Scientist: The target is a bacterial TusA-related sulfurtransferase: MAVKFEQTGDGAYSLDVRGYSCPHPQMYTKKALEKMAAGDVLTLQFDNPSSGESILAMCESSGNELIDRADGSDGSTWKIQKA

The starting antibody Fv, numbered sequentially along each chain, is: VH: DVQLQESGPSLVKPSQTLSLTCSVTGDSIRYRSWSWIRKFPGNRLEYMGYVGLSGSAHYNPSLKSRISITRDTSKNQYYLDLNSVTTEDTATYYCANKRLDYWGQGTLVTVSA VL: DIVLTQSPATLSVTPGNSVSLSCRASQSVDRSLHWYQQKSHESPRLLIKYIYRRDSGIPSRFRGRGRGTRFRLSINSVETEDFGMYFCQQSPSKNRTFGGGTKLEIK

A model of the two together, with the target as the first chain:
Amino acid sequence: MAVKFEQTGDGAYSLDVRGYSCPHPQMYTKKALEKMAAGDVLTLQFDNPSSGESILAMCESSGNELIDRADGSDGSTWKIQKA
Amino acid sequence: DVQLQESGPSLVKPSQTLSLTCSVTGDSIRYRSWSWIRKFPGNRLEYMGYVGLSGSAHYNPSLKSRISITRDTSKNQYYLDLNSVTTEDTATYYCANKRLDYWGQGTLVTVSA
Amino acid sequence: DIVLTQSPATLSVTPGNSVSLSCRASQSVDRSLHWYQQKSHESPRLLIKYIYRRDSGIPSRFRGRGRGTRFRLSINSVETEDFGMYFCQQSPSKNRTFGGGTKLEIK
Repeated sequence: MAVKFEQTGDGAYSLDVRGYSCPHPQMYTKKALEKMAAGDVLTLQFDNPSSGESILAMCESSGNELIDRADGSDGSTWKIQKA
Repeated sequence: DVQLQESGPSLVKPSQTLSLTCSVTGDSIRYRSWSWIRKFPGNRLEYMGYVGLSGSAHYNPSLKSRISITRDTSKNQYYLDLNSVTTEDTATYYCANKRLDYWGQGTLVTVSA
Repeated sequence: DIVLTQSPATLSVTPGNSVSLSCRASQSVDRSLHWYQQKSHESPRLLIKYIYRRDSGIPSRFRGRGRGTRFRLSINSVETEDFGMYFCQQSPSKNRTFGGGTKLEIK
């Protein structure tokens, strides 16, 4: 089961980690952000309810910024800007 | 979307503690880090510090012995306490998220005897 | 602390003309240089993050460029709503700093 990390435009990336449980959504999100330049934006999809808090904690510790958050019953789509 | 509103006194006497509240609506404060910024007469902006997701804070070194930034997630508020104020602390105080893309309207605090 | 020096302090322009505002950092801020506008009696408004990236709703006449220690904000065909203060701001340091500002005023 391969994690899907793709460039979707100039300075824009997507990462789909739906179907993964802790710690993988946070771990893959961190790895994706490490490959991005400052100011680039990651659109992240995940559906494990507990992953949101771990992803927020990783962003605070790394300095990356949550800039948009859409949470629903079917999962979440967040946008994170690389610092 | 996210809205911030400063509240607190507009006049504080020298040597007292300046205490301000930022009320946040439109999202829970637990999802972001939150800042205080002030603008002095003459349009100089100073970043004062922030409180993070864990409730820990980082402060501008120039203020380090006088400043406290705290939060209460149950009230969706965060706070500034600035001790031992002087007239040089007269400024407009803003709350904002750490990214600095959401700002409150600002509140003028005058420090005067 | 990283000191940001903005020039000129005041810039007078006739609407329709173009201007360029300067921000110089005392040490490299890499790409983490941002621009804010503040009009009279308003809060600061984010214009541009990370040198080039306009925030949502910012007109394309606002453009940023630069790298390292030297940065510029350009405003093509200045409109009457553009007058006010402009500040640069750096974020790589946790002790974030603002420039002293450039006042853009009508000539």

All structures and binding effects here are predicted by computation, with none measured in a laboratory.

What does heavy Tyr31→Ser/Ser33→Lys do in CDR-H1?

Colleague: Predicted affinity falls sharply. Heavy Tyr31 rests against target Leu56 and Arg69, while heavy Ser33 grazes target Glu60. The variant has no reliable pose. Losing the ring probably costs packing, though the long lysine could also be responsible.

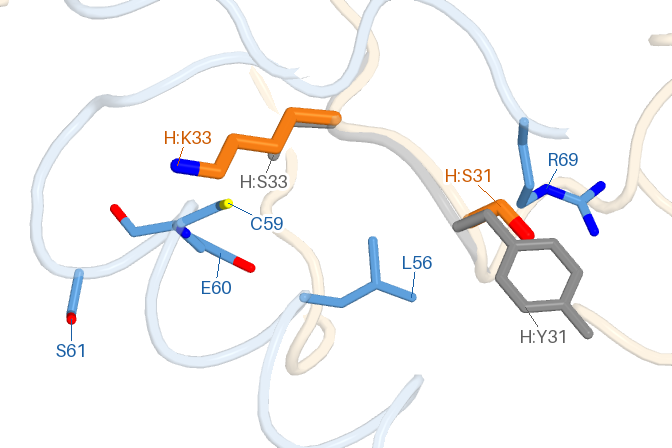
Heavy Tyr31→Ser/Ser33→Lys overlaid on the earlier pose near target Leu56, Glu60 and Arg69, with old side chains gray, new ones orange and target residues blue. Dashes in these pictures mark polar contacts in a single prediction; only those that persist from model to model count as bonds in the text.

Scientist: And heavy Leu53→Pro with light Ser93→Glu?

Colleague: That is predicted to bind better and becomes the incumbent. In CDR-H2, proline keeps leucine's packing against the target's helical Leu56 and Glu60 but loses a backbone hydrogen bond to Glu60. Neighbouring heavy Ser54 now bonds to that glutamate through both backbone and side chain, and heavy Arg32 reaches the backbone of target Ile67. Proline may favor this loop shape. Light 93 makes no lasting contact either way, but its contribution isn't isolated.

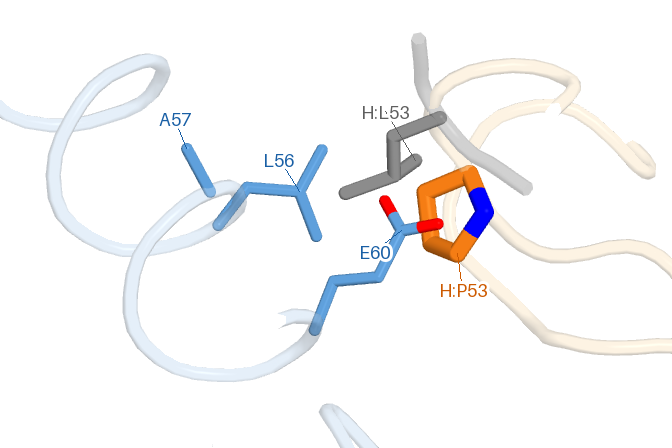
Heavy Leu53→Pro beside target Leu56, Ala57 and Glu60.

Scientist: What about heavy Ser33→Tyr with light Asp30→Phe/Tyr50→Arg?

Colleague: It is predicted to bind much worse, and its placement is uncertain. In the incumbent, light Tyr50 in CDR-L2 covers target Ala38, Gly39 and Gln81, a patch that plausibly suits a flat ring better than a flexible, charged arginine. Tyrosine at heavy 33 might also crowd target Glu65. Light Asp30 has no steady contact to lose.

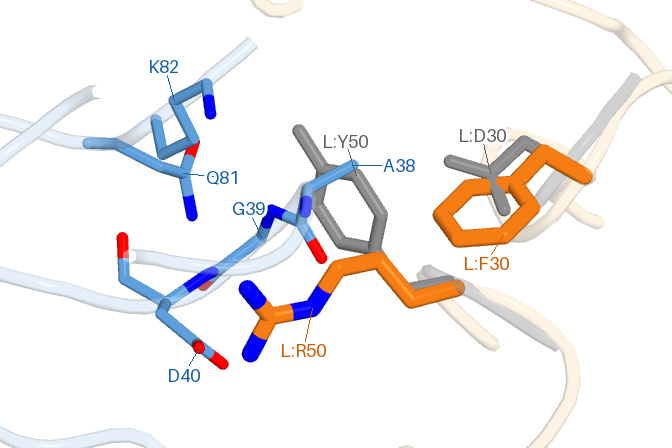
Light Tyr50→Arg/Asp30→Phe overlaid on the earlier pose near target Ala38, Gly39 and Gln81.

Scientist: How does heavy Ser54→Asn with light Arg31→Asp fare?

Colleague: Predicted affinity drops steeply, with no dependable pose. The swaps replace the serine bonded to target Glu60 and the arginine forming a salt bridge with target Asp40. Aspartate could turn that attraction into repulsion, but either swap may be to blame.

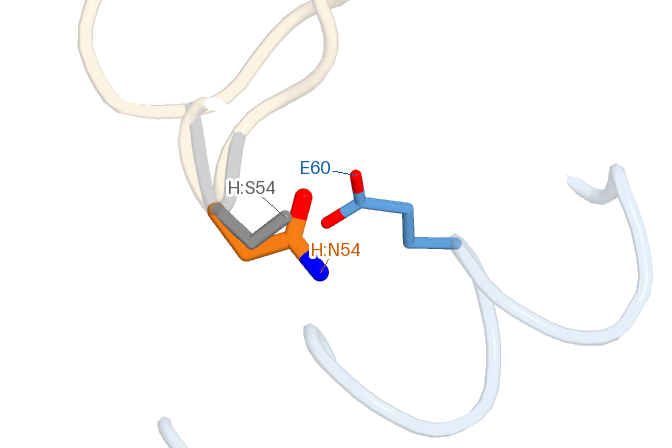
Heavy Ser54→Asn overlaid on the earlier pose beside target Glu60.

Scientist: Next is heavy Tyr31→Asp/Ser54→Lys with light Arg53→Thr.

Colleague: This is predicted to bind far worse and cannot be placed confidently. Three anchors change together: heavy Tyr31 against target Leu56, Leu66 and Arg69; heavy Ser54 at target Glu60; and light Arg53, which pairs with target Asp40 and bonds to the Gly39 backbone. Aspartate poorly suits leucines, and threonine lacks arginine's reach and charge.

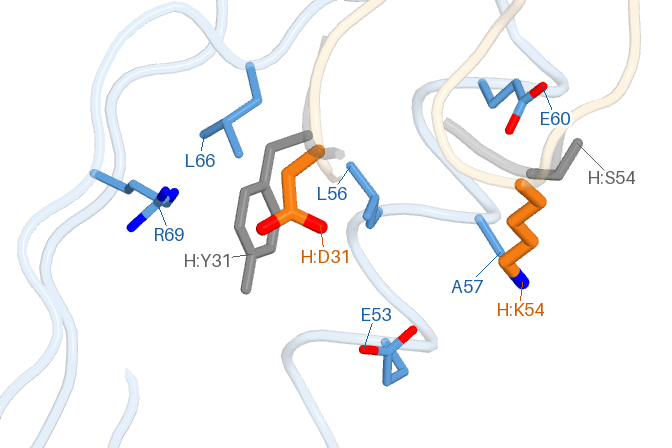
Heavy Tyr31→Asp/Ser54→Lys overlaid on the earlier pose near target Leu56, Glu60, Leu66 and Arg69.

Scientist: What happens with heavy Ser28→Asn/Ser54→Arg?

Colleague: Predicted affinity falls a long way, again without a trustworthy pose. Heavy Ser28 only brushes target Arg69, so suspicion rests more on heavy 54. A small hydroxyl seems to suit target Glu60 better than a long side chain, even a positive one.

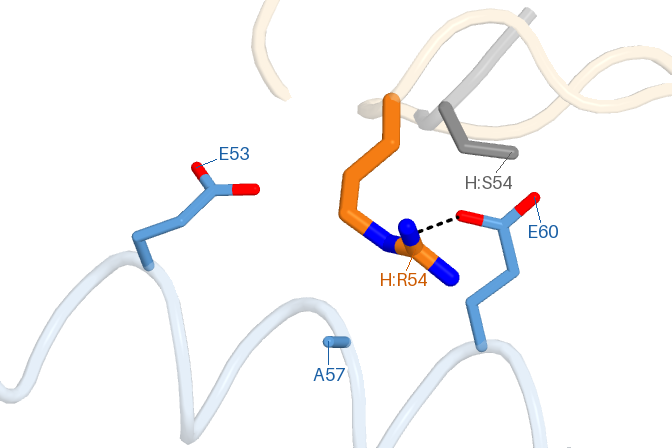
Heavy Ser54→Arg near target Glu53, Ala57 and Glu60.

Scientist: And heavy Ser56→Arg/Arg99→Ile with light Ser32→His?

Colleague: Predicted affinity rises substantially, making this the incumbent. In CDR-H3, isoleucine keeps arginine's packing on target Glu65 but gives up contact with Ile67 and a hydrogen bond to Gln81. Light Tyr50 now bonds to that glutamine, and heavy Ser33 bonds to target Glu65 through backbone and side chain. The shorter residue may let these neighbours settle in. Light His32 adds packing on target Ala83, while heavy 56 still only skims target Glu60. The three swaps share the credit.

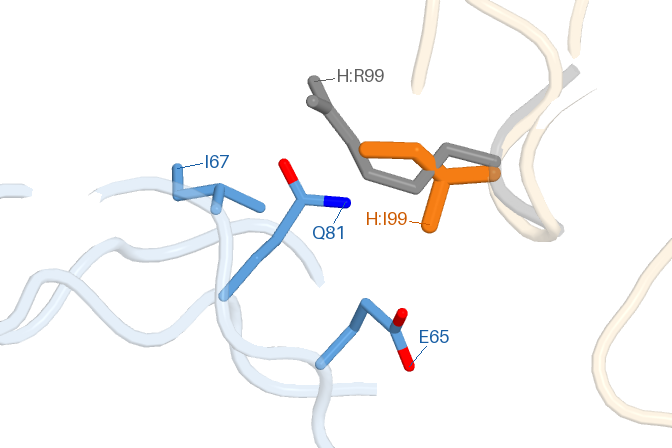
Heavy Arg99→Ile near target Glu65, Ile67 and Gln81.

Scientist: What does heavy Tyr31→Arg/Lys98→Met give?

Colleague: A design predicted to bind much worse, with no settled pose. Heavy Tyr31 lies against target Leu66 and Arg69, so its replacement could bring two positive charges together. Heavy Lys98 only grazes target Gly63 and Glu65, but methionine removes a potentially useful charge near that glutamate.

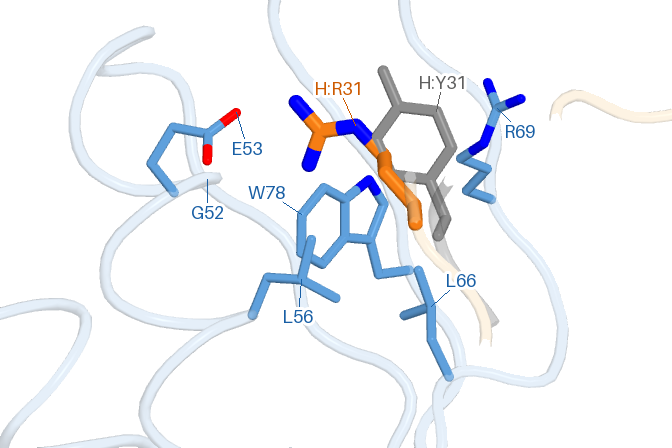
Heavy Tyr31→Arg overlaid on the earlier pose near target Leu56, Leu66 and Arg69.

Scientist: How about heavy Asp101→Asn with light His32→Asn?

Colleague: Predicted affinity is essentially unchanged, so the incumbent stays. Light 32 trades packing on target Ala83 for a glancing contact with Ala38. Heavy 101 has no steady target contact, but heavy Lys98 now leans on target Glu65. A small loss and gain may cancel.

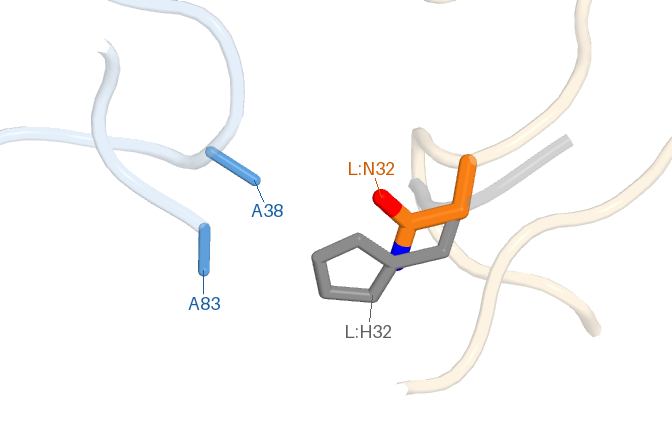
Light His32→Asn near target Ala38 and Ala83.

Scientist: And heavy Pro53→Ile with light His32→Asn?

Colleague: That is predicted to bind worse. Isoleucine still meets target Leu56 and Glu60 and restores the backbone bond to Glu60, yet heavy Ser33 loses a hydrogen bond to target Glu65. Light 32 again loses target Ala83. Proline's rigidity may matter more than the recovered bond, though the swaps aren't separated.

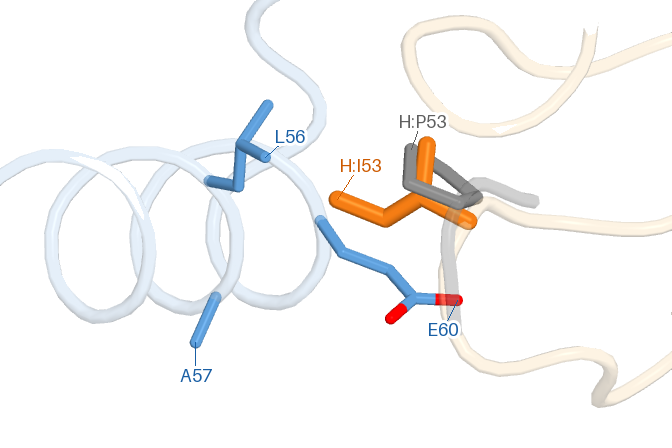
Heavy Pro53→Ile beside target Leu56, Ala57 and Glu60.

Scientist: What about heavy Ile99→Pro with light His32→Asn?

Colleague: Predicted affinity falls. Proline keeps the contact with target Glu65, but heavy Tyr31 slips off target Leu66, and light 32 leaves target Ala83. Constraining CDR-H3 may shift the fit elsewhere, although the light swap could contribute.

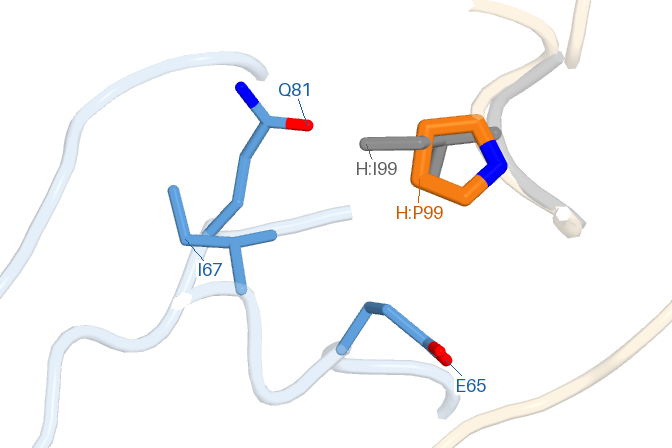
Heavy Ile99→Pro near target Glu65, Ile67 and Gln81.

Scientist: How does heavy Tyr31→Phe/Ser54→Arg with light Arg31→Tyr do?

Colleague: It is predicted to bind far worse. Phenylalanine keeps target Leu66 and Arg69 and adds Leu56. Heavy Arg54 gains a salt bridge to target Glu53 and packs against Ala57 and Glu60, but loses serine's side-chain bond to Glu60. Light 31 loses its bond to the backbone of target Ala38, and light Tyr50 its bond to target Gln81. Those hydrogen bonds may outweigh the new contacts.

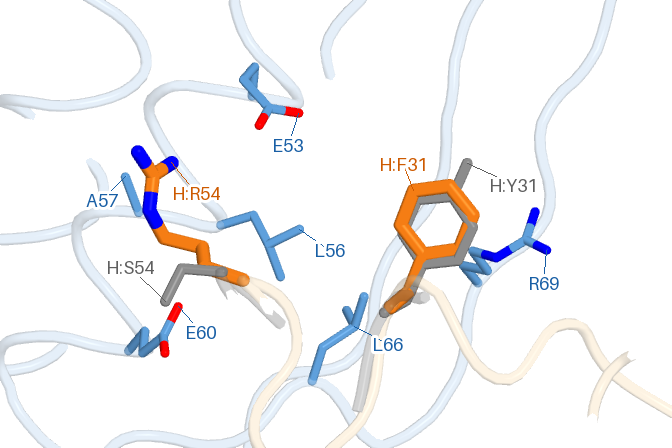
Heavy Tyr31→Phe/Ser54→Arg near target Glu53, Leu56, Glu60, Leu66 and Arg69.

Scientist: And heavy Ser28→Met/Arg30→Lys with light Tyr50→Trp?

Colleague: Predicted affinity holds about level, and the incumbent stays. Tryptophan covers target Ala38, Gly39 and Gln81 as tyrosine does, without the hydrogen bond. Heavy 30 loses its salt bridge to target Glu53, and heavy 28 remains marginal. Broad aromatic packing appears to matter more than either lost interaction.

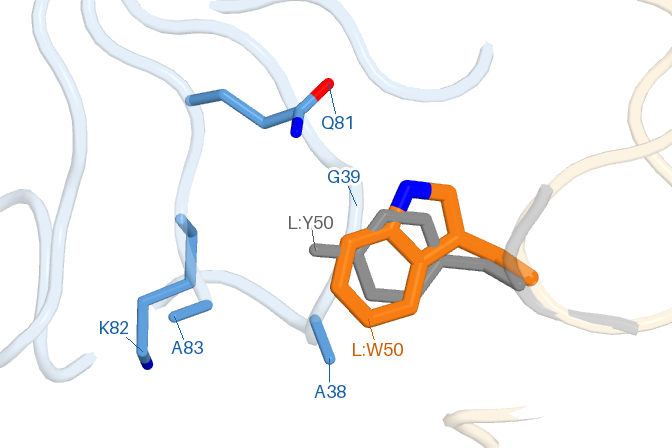
Light Tyr50→Trp beside target Ala38, Gly39 and Gln81.

Scientist: What comes of heavy Gly52→Ser/Pro53→Tyr?

Colleague: Predicted affinity falls heavily. Serine adds a hydrogen bond to target Glu60. Tyrosine keeps target Leu56 and Glu60 and reaches Cys59 and the Asn64 backbone. At target Glu65, heavy Lys98 gains a salt bridge while heavy Ser33 loses a hydrogen bond. These contacts don't explain so large a drop; strain in CDR-H2 is one possibility.

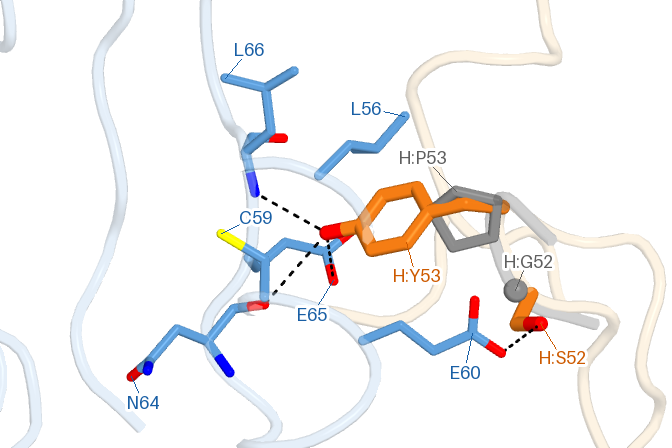
Heavy Gly52→Ser/Pro53→Tyr near target Leu56, Cys59, Glu60 and Asn64.

Scientist: And heavy Gly52→Glu/Pro53→Leu with light Tyr50→His?

Colleague: This is predicted to bind much worse, with no convincing pose. Heavy Gly52 sits beside target Glu60, where glutamate could bring crowding and repulsion. Leucine undoes the proline swap, and histidine offers a smaller ring to target Ala38, Gly39 and Gln81. Any of these could contribute.

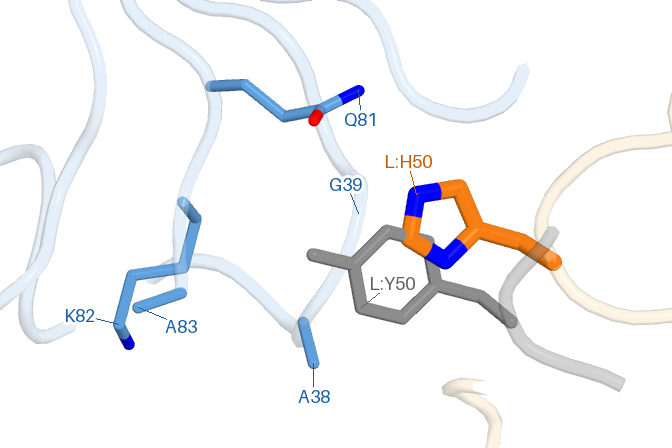
Light Tyr50→His overlaid on the earlier pose near target Ala38, Gly39 and Gln81.

Scientist: What about heavy Asp101→Asn with light Pro92→Lys?

Colleague: Predicted affinity rises, and this becomes the incumbent. Neither position contacts the target steadily, before or after. Heavy Lys98 gains packing on target Glu65, as in the earlier step with heavy Asn101. Removing a nearby negative charge may free that lysine, and both swaps make the binder more positive toward an acidic surface. Neither is tested alone.

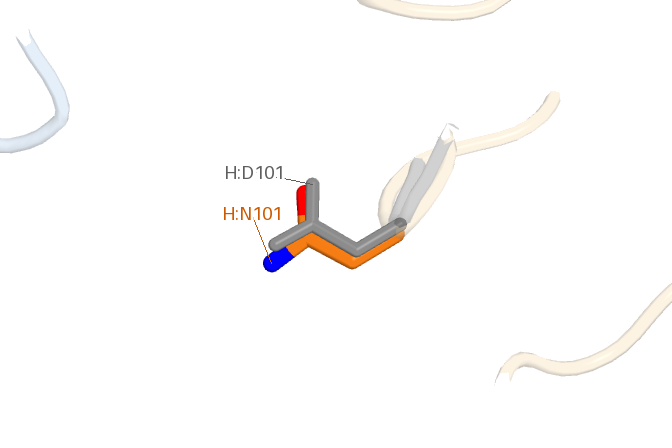
Heavy Asp101→Asn, with no target residue close enough to show.

Scientist: Which design comes out best overall?

Colleague: That one, which has a confident modelled interface and is predicted to bind far better than the start. It carries heavy Leu53→Pro/Ser56→Arg/Arg99→Ile/Asp101→Asn and light Ser32→His/Pro92→Lys/Ser93→Glu.

Its sequence is: VH: DVQLQESGPSLVKPSQTLSLTCSVTGDSIRYRSWSWIRKFPGNRLEYMGYVGPSGRAHYNPSLKSRISITRDTSKNQYYLDLNSVTTEDTATYYCANKILNYWGQGTLVTVSA VL: DIVLTQSPATLSVTPGNSVSLSCRASQSVDRHLHWYQQKSHESPRLLIKYIYRRDSGIPSRFRGRGRGTRFRLSINSVETEDFGMYFCQQSKEKNRTFGGGTKLEIK

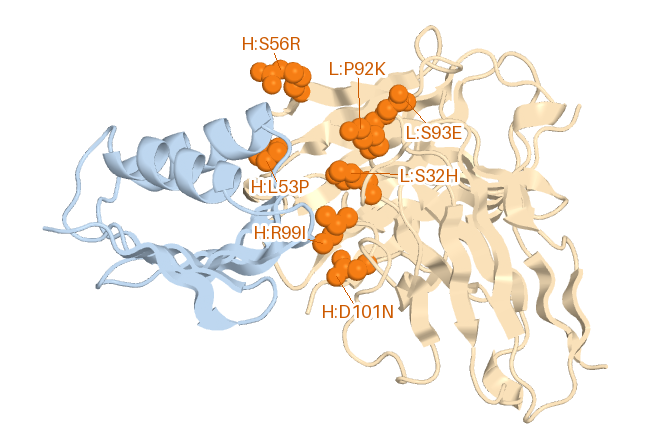
The final complex, with the target pale blue, the binder pale orange and side chains differing from the start as orange spheres.

Scientist: So what does this target want from a binder?

Colleague: At the target's helix, the predictions favor a compact CDR-H2: heavy Gly52, Pro53 against target Leu56 and Glu60, and Ser54 hydrogen-bonding to that glutamate. Along the strands, they favor an aromatic heavy 31 against target Leu66 and Arg69, and a small hydroxyl at heavy 33 for target Glu65, with heavy Lys98 and Ile99 packed alongside. Heavy Asp27 pairs with target Arg69, and heavy Arg32 holds the backbone of target Ile67.

On the light chain, they favor tyrosine or tryptophan at 50 over target Ala38 and Gly39, His32 nearby, and arginines at 31 and 53 near target Asp40.

They disfavor larger residues at heavy 33, 52 and 54, losing the ring at heavy 31, and placing acids beside the target's acids. Because the swaps come in groups, these preferences are inferences, and extra contacts alone don't ensure better predicted binding.